# A minibinder against a Bacteroidota HPt domain

The binder covers a largely helical face of an HPt domain-containing protein from Bacteroidota. Leucines, tyrosines and a proline make up a nonpolar patch, with acidic residues along one flank and basic ones along another. Every structure and binding outcome described here is computed, not measured.

Target sequence: MNSGANHNHFAFSHPFNDQYINELYDNDPILIDETFGDVIREYSPMLQDVFVCYRAGDIRALRSAIHRIKPLLGYVGLTSIQSECQQFESNCERDVFPSLHDDFATLSANLTSAKALIEGEKARLEAFLNSR

Starting binder, 79 residues: SLEELVSEAESLMSRLRSLASSGEATRDTVRSLKRELIRLFFRHYSDSDDDDEESDFFDIRKRFIKDFNEVAASLFDDD

Co-folded model of the target and the binder:
Amino acid sequence: MNSGANHNHFAFSHPFNDQYINELYDNDPILIDETFGDVIREYSPMLQDVFVCYRAGDIRALRSAIHRIKPLLGYVGLTSIQSECQQFESNCERDVFPSLHDDFATLSANLTSAKALIEGEKARLEAFLNSR
Amino acid sequence: SLEELVSEAESLMSRLRSLASSGEATRDTVRSLKRELIRLFFRHYSDSDDDDEESDFFDIRKRFIKDFNEVAASLFDDD
Repeated sequence: MNSGANHNHFAFSHPFNDQYINELYDNDPILIDETFGDVIREYSPMLQDVFVCYRAGDIRALRSAIHRIKPLLGYVGLTSIQSECQQFESNCERDVFPSLHDDFATLSANLTSAKALIEGEKARLEAFLNSR
Repeated sequence: SLEELVSEAESLMSRLRSLASSGEATRDTVRSLKRELIRLFFRHYSDSDDDDEESDFFDIRKRFIKDFNEVAASLFDDD
């Protein structure tokens, strides 16, 4: 349970970038909670498109799918994964498939786990909002 | 397009300023407007495939969110 003296403060836990989130939303936890909900609803179809494009071997389509999912990670403060998306897009412009397979395995694992991370952090935030 | 985004964001800012000047702004109505603004940027960015517009988009978003927050802060003591 939260401390009664300080339960009006919520800090986003690692791997969420707490400072980035609070700067973007001006410390408005209700707005952040609603935005997390919006991202959760959009995330799975976009992730499915990423895997469809990868399995098709279509580098240009894959780059586009990564470009589309990238901002969702930013809106919820998963800035390290957002940066991985940016780096992978750059690699798609420059590299050949053998070097992309390892990069994609890493990125896709992080993208796949991100939905549960977002849902768990939203649940933490909702508990905080309900305790105030 | 960025032009459509700016036009819609300016309309939201006009609504905020109207609520402020009429004295009808509440924490709930201001929060609802801020949510509309964030969702406008989210939908526009999600629909765009144009990498060349990305830097301009983030600059525009930052400006509008900053402007919104400045007006909203002037209305309430404990943001």

Helices 2 and 3 of the binder face the target. Every swap is in the binder, and each variant is compared with the working design, the best one so far.

## 1. D49R

D49R, in the loop between helices 2 and 3, is predicted to leave binding about the same. The aspartate grazes target R68 and the arginine grazes target R63, so the charge probably has little to act on. D49 stays.

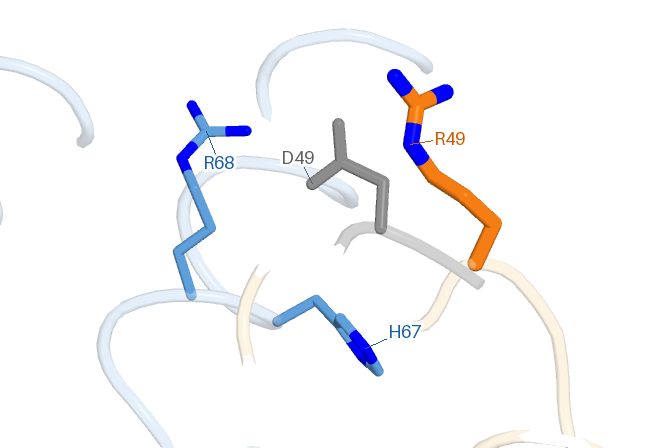
D49R near target H67 and R68, with the old side chain gray, the new one orange and target residues blue. Only one of the repeated predictions is pictured each time, with dashes for its possible hydrogen bonds; the discussion ignores those that don't recur across predictions.

## 2. Y45I

Y45I, in helix 2, is computed to be neutral. The tyrosine rests on target P71, while isoleucine reaches both P71 and Y75. The extra contact brings no evident gain, and the swap is not kept.

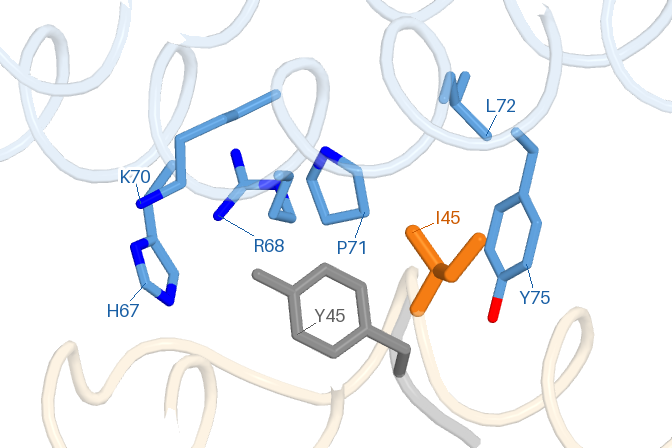
Y45I among target H67, R68, K70, P71, L72 and Y75.

## 3. Y45N

Y45N makes no appreciable difference to predicted affinity. The small, polar asparagine still meets target P71, suggesting that this design asks little of the ring. Y45 remains.

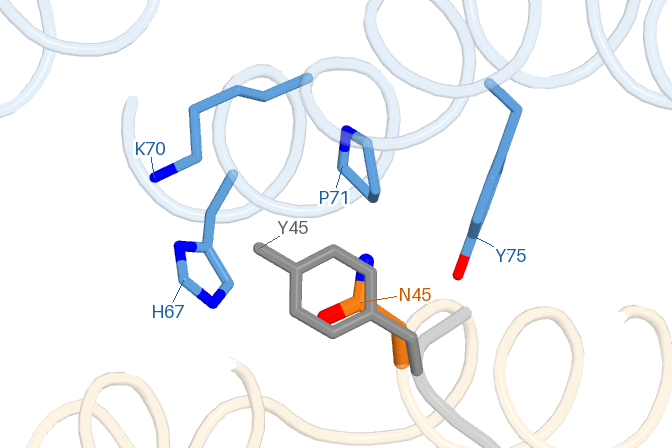
Y45N beside target H67, K70, P71 and Y75.

## 4. R61F

R61F, in helix 3, is predicted to improve binding greatly. Arginine lies against target Y75, whereas phenylalanine contacts both Y75 and L24. Its neighbors engage too: binder F58 settles onto target G74 and Y75, and binder I65 onto L24. Replacing a charge with a nonpolar ring probably lets the helix seat against this hydrophobic patch. This becomes the working design.

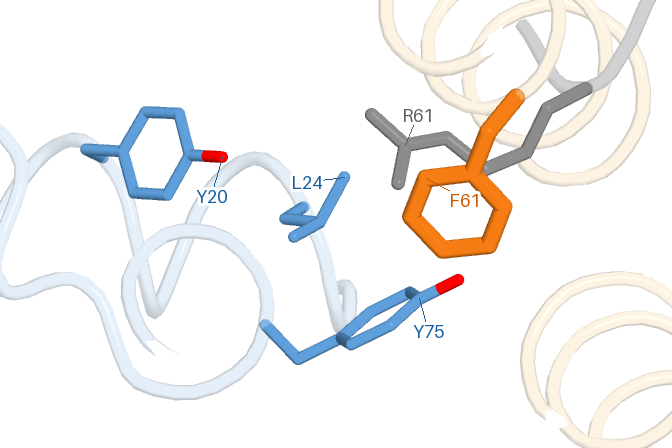
R61F with target Y20, L24 and Y75.

## 5. R31F, K34V, E54H

R31F and K34V in helix 2, with E54H in helix 3, are computed to be highly unfavorable. In the working design, R31 forms a salt bridge with target D28, K34 hydrogen-bonds to the backbone of target L24, and E54 pairs with target K70. Losing these polar links may matter, but the variant cannot be placed reliably and no single swap can be blamed. None is kept.

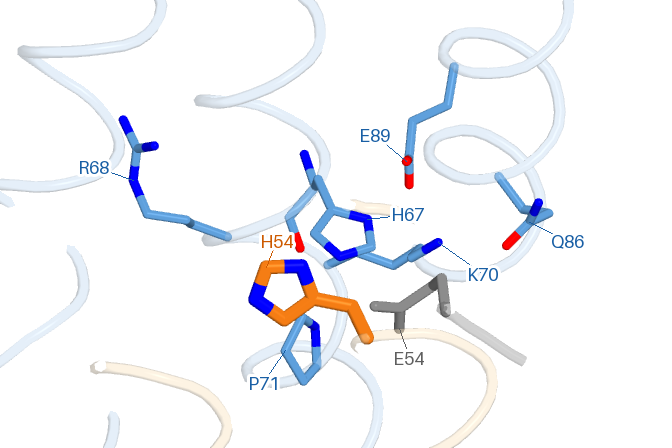
E54H, overlaid on the earlier design's pose, near target H67, R68, K70, P71, Q86 and E89.

## 6. F42K

F42K, in helix 2, is expected to reduce affinity sharply. The phenylalanine nestles among target D38, V39, E42, L72 and Y75. Lysine hydrogen-bonds to target T35 and pairs with D38, abandoning the other four. An exposed salt bridge is apparently poor compensation for buried nonpolar surface, so F42 stays.

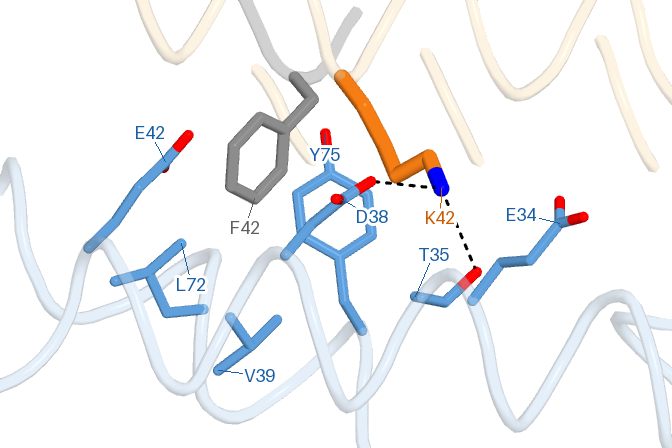
F42K among target E34, T35, D38, V39, E42, L72 and Y75.

## 7. Y45I

Y45I, now made alongside F61, is predicted to stabilize the complex. Here the tyrosine contacts target M46, R68 and P71. Isoleucine keeps M46 and P71 but trades R68 for Y75, and backbone hydrogen bonds appear between binder F42 and target Y75, and between binder E54 and target H67.

The same swap was neutral in variant 2, so the compact side chain seems to help only once R61F has tightened the neighboring interface. I45 is carried forward.

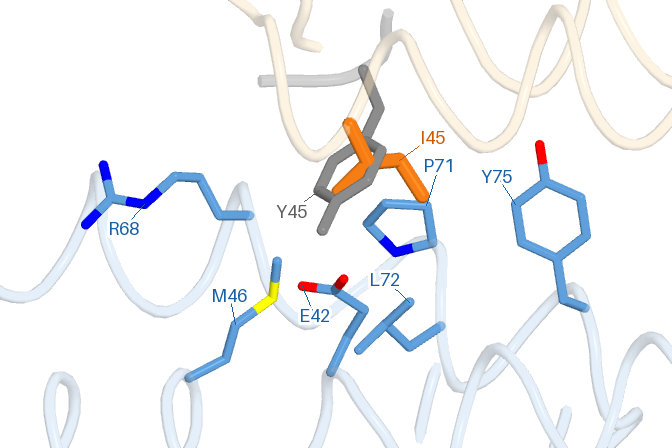
Y45I with target E42, M46, R68, P71, L72 and Y75.

## 8. S46A, E54I, A73R

S46A in helix 2, with E54I and A73R in helix 3, is expected to enhance affinity. Alanine sits against target E42, which serine only brushed. Isoleucine extends position 54's contact from target H67 to R68 and P71, and arginine forms a salt bridge with target D26 where alanine had no lasting partner. Added packing and charge pairing are both plausible causes, though their shares cannot be separated. All three join the working design.

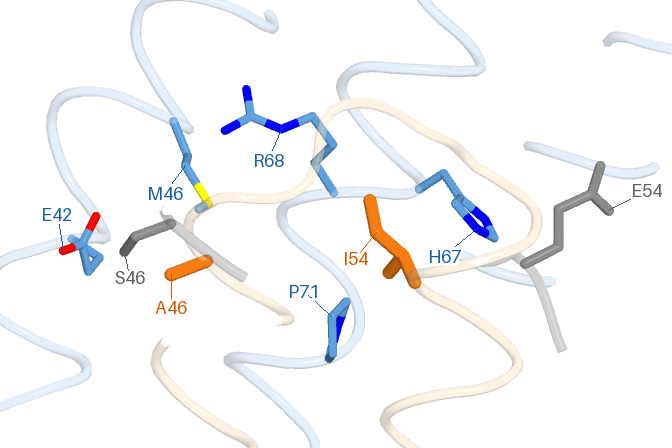
E54I and S46A, with the old binder overlaid on the new pose, near target E42, M46, H67, R68 and P71.

## 9. D78K

Predicted binding is essentially unchanged by D78K, in the C-terminal tail. Neither side chain makes a persistent contact with the target, which probably explains the indifference to charge. D78 stays.

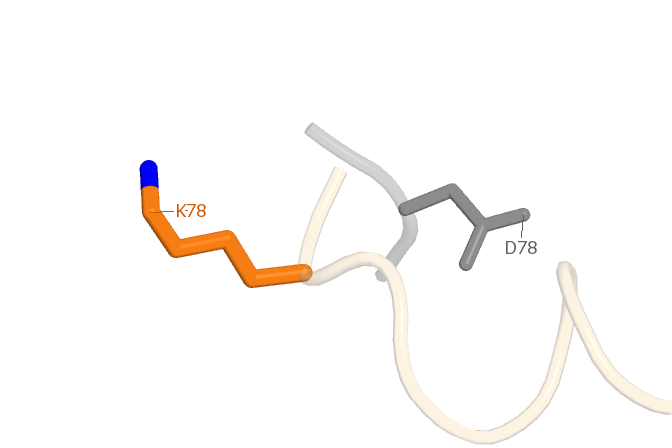
D78K, with the old binder overlaid on the new pose and no target residue near enough to draw.

## 10. R31T, I38A, F42L

Together, R31T, I38A and F42L in helix 2 are predicted to impair binding severely. Threonine loses the salt bridge to target D28 and the contacts with I30 and L31. Alanine gives up target Y25 and L31, while leucine keeps L72 and Y75 but misses V39 and E42. Shrinking three side chains probably leaves this helix underpacked, and the set is dropped.

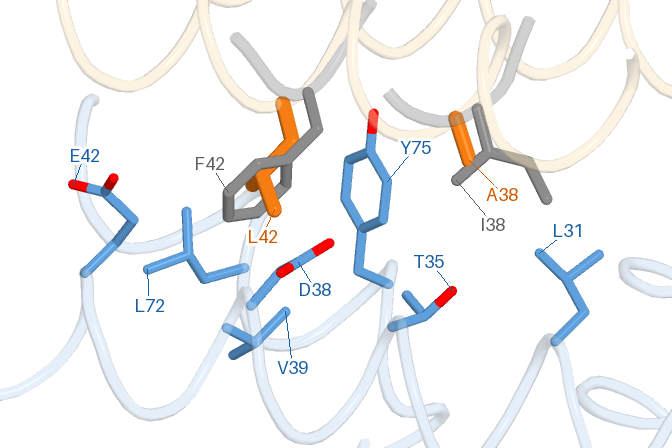
F42L and I38A with target L31, T35, D38, V39, E42, L72 and Y75.

## 11. F41Y, F42W, F61Y

F41Y and F42W in helix 2, plus F61Y in helix 3, are predicted to destabilize the complex greatly. The binder adopts a different pose. Position 41 moves from the fringe of target Y75 to L24, and tryptophan leaves V39 and L72 for L24, Y25 and T35. Binder Y61 hydrogen-bonds to the target L24 backbone but loses Y75. The larger, more polar rings may not fit the original arrangement, and all three phenylalanines stay.

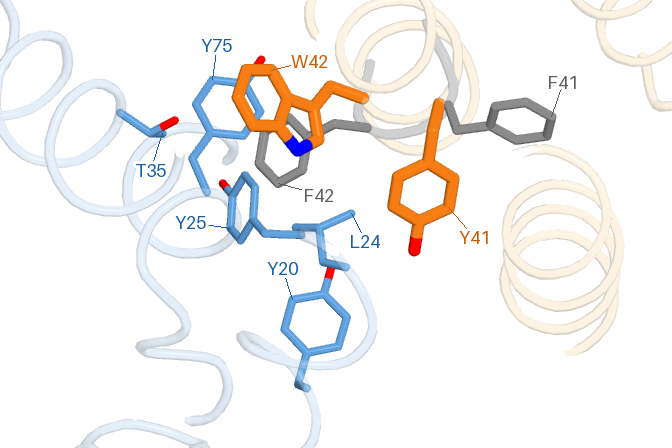
F42W and F41Y, with the old binder overlaid on the new pose, near target Y20, L24, Y25, T35 and Y75.

## 12. I38L, D51E, S55P

A large drop in affinity is expected from I38L in helix 2 with D51E and S55P in helix 3. Leucine keeps target Y25 and L31 and adds Y75. Glutamate, however, loses all of the aspartate's links: a salt bridge to target R63 and hydrogen bonds with S64 and H67. Proline, like serine, only skims target H67, but may distort its own helix. Either helix 3 swap could be responsible, though neither is isolated, and the variant is set aside.

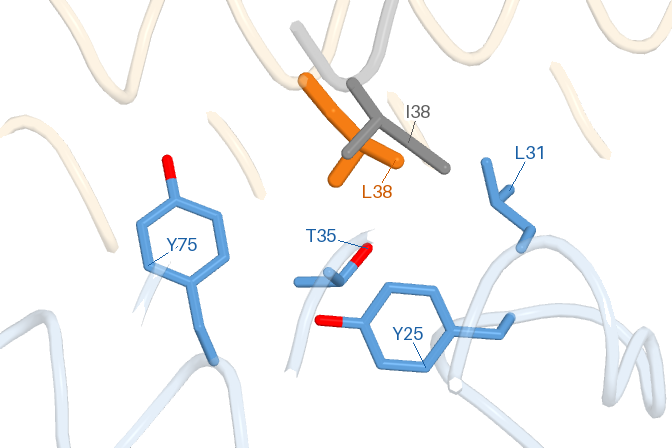
I38L beside target Y25, L31, T35 and Y75.

## 13. F58A

F58A, in helix 3, is computed to be strongly unfavorable. The ring covers target P71, G74 and Y75, none of which alanine holds on to. Having no side chain, the glycine presumably leaves a hollow that takes a bulky group to fill. F58 is retained.

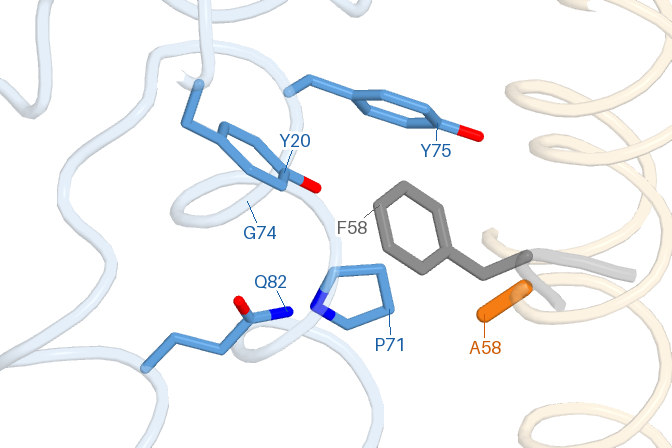
F58A with target Y20, P71, G74, Y75 and Q82.

## 14. S48Y

S48Y, in the loop after helix 2, is predicted to impair binding. The backbone hydrogen bond to target R68 disappears, tyrosine merely brushes target H67, and binder A46 loses target E42. The bulky ring may reshape the loop, and S48 stays.

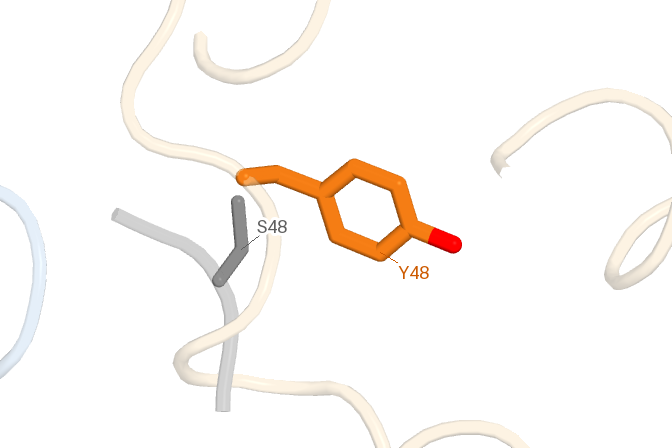
S48Y, with the old binder overlaid on the new pose and no target residue within drawing range.

## 15. F42V, I45V, I65G

F42V and I45V in helix 2, with I65G in helix 3, are expected to reduce affinity. Binder V42 no longer reaches target E42 or L72, binder V45 exchanges target P71 and Y75 for R68, and glycine gives up target L24. The combined loss of nonpolar bulk is a likely cause, and the working design stands.

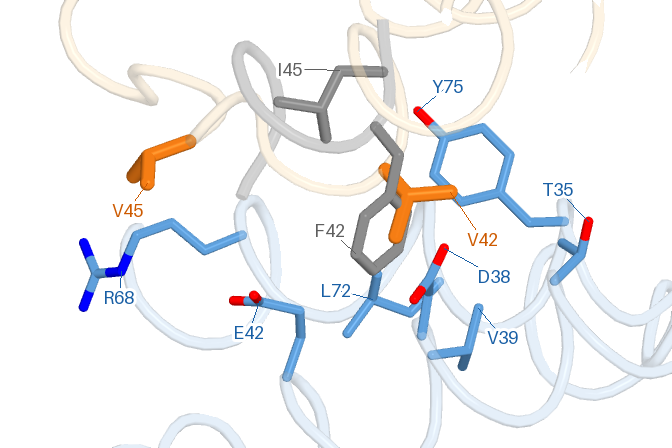
F42V and I45V among target T35, D38, V39, E42, R68, L72 and Y75.

## 16. R39K

R39K, in helix 2, is computed to have little effect. Lysine preserves the salt bridge to target D38 and, unlike arginine, avoids the like charge of target R41, without evident benefit. Either cation seems to serve, and R39 remains.

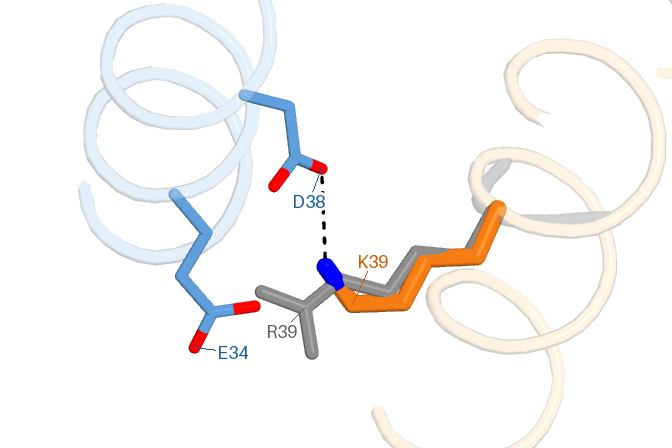
R39K beside target E34 and D38.

## 17. F42Y, D51E, F58L

F42Y in helix 2, with D51E and F58L in helix 3, is predicted to destabilize the complex markedly. The swaps alter both rings flanking target Y75 and the aspartate that pairs with target R63. No dependable pose emerges, so new contacts cannot explain the result. The working design is unchanged.

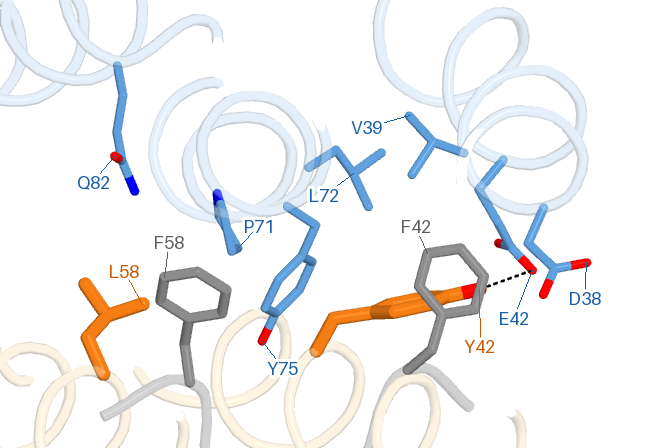
F42Y and F58L with target D38, V39, E42, P71, L72, Y75 and Q82.

## 18. F61L

F61L, in helix 3, is expected to leave affinity about where it was. Leucine keeps target L24 but loses Y75, while the pose shifts and helix 2 rearranges its salt bridges. Taken with variant 4, this suggests that nonpolar contact with L24 matters more here than aromaticity. F61 is kept.

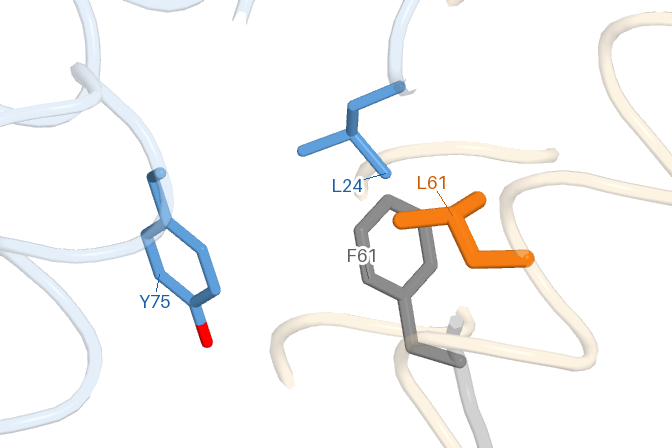
F61L next to target L24 and Y75.

## What this target wants from a binder

The best design is variant 8, carrying Y45I, S46A, E54I, R61F and A73R. It is predicted to bind far better than the starting binder, with a confidently modelled interface.

Final sequence: SLEELVSEAESLMSRLRSLASSGEATRDTVRSLKRELIRLFFRHIADSDDDDEISDFFDIFKRFIKDFNEVARSLFDDD

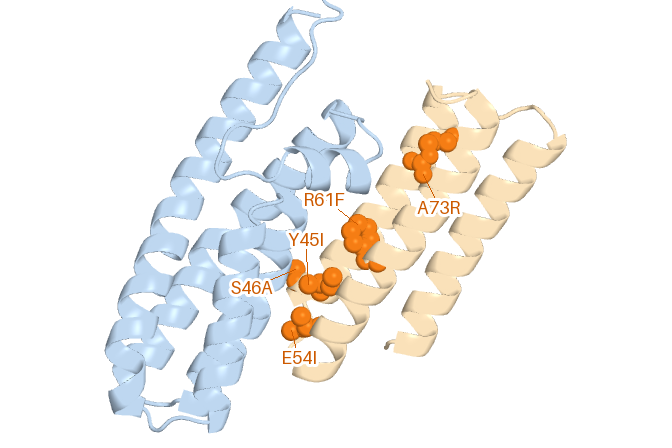
The final complex, with the target pale blue, the binder pale orange and side chains that differ from the start as orange spheres.

The predictions favor a continuous nonpolar surface around target L24, P71, L72 and Y75. Binder positions 42, 58 and 61 have the clearest support from single swaps: phenylalanine at 42 and 58, and phenylalanine or leucine at 61. Isoleucine at 45 helps once F61 is present. Binder I38, I54 and I65 extend this surface, though they were changed only in combinations.

Around the edge, the models favor complementary charges, with binder R31, R35, R39 and R73 facing target D28, E34, D38 and D26, and binder D51 facing target R63. Only position 39 was tested alone, and it accepts lysine. Serine at 48 is preferred to tyrosine, while reversing the charge at 49 or 78 gains nothing.

The predictions argue against positive charge at 42 or 61, cutting back the ring at 58, and shrinking or enlarging several core side chains at once.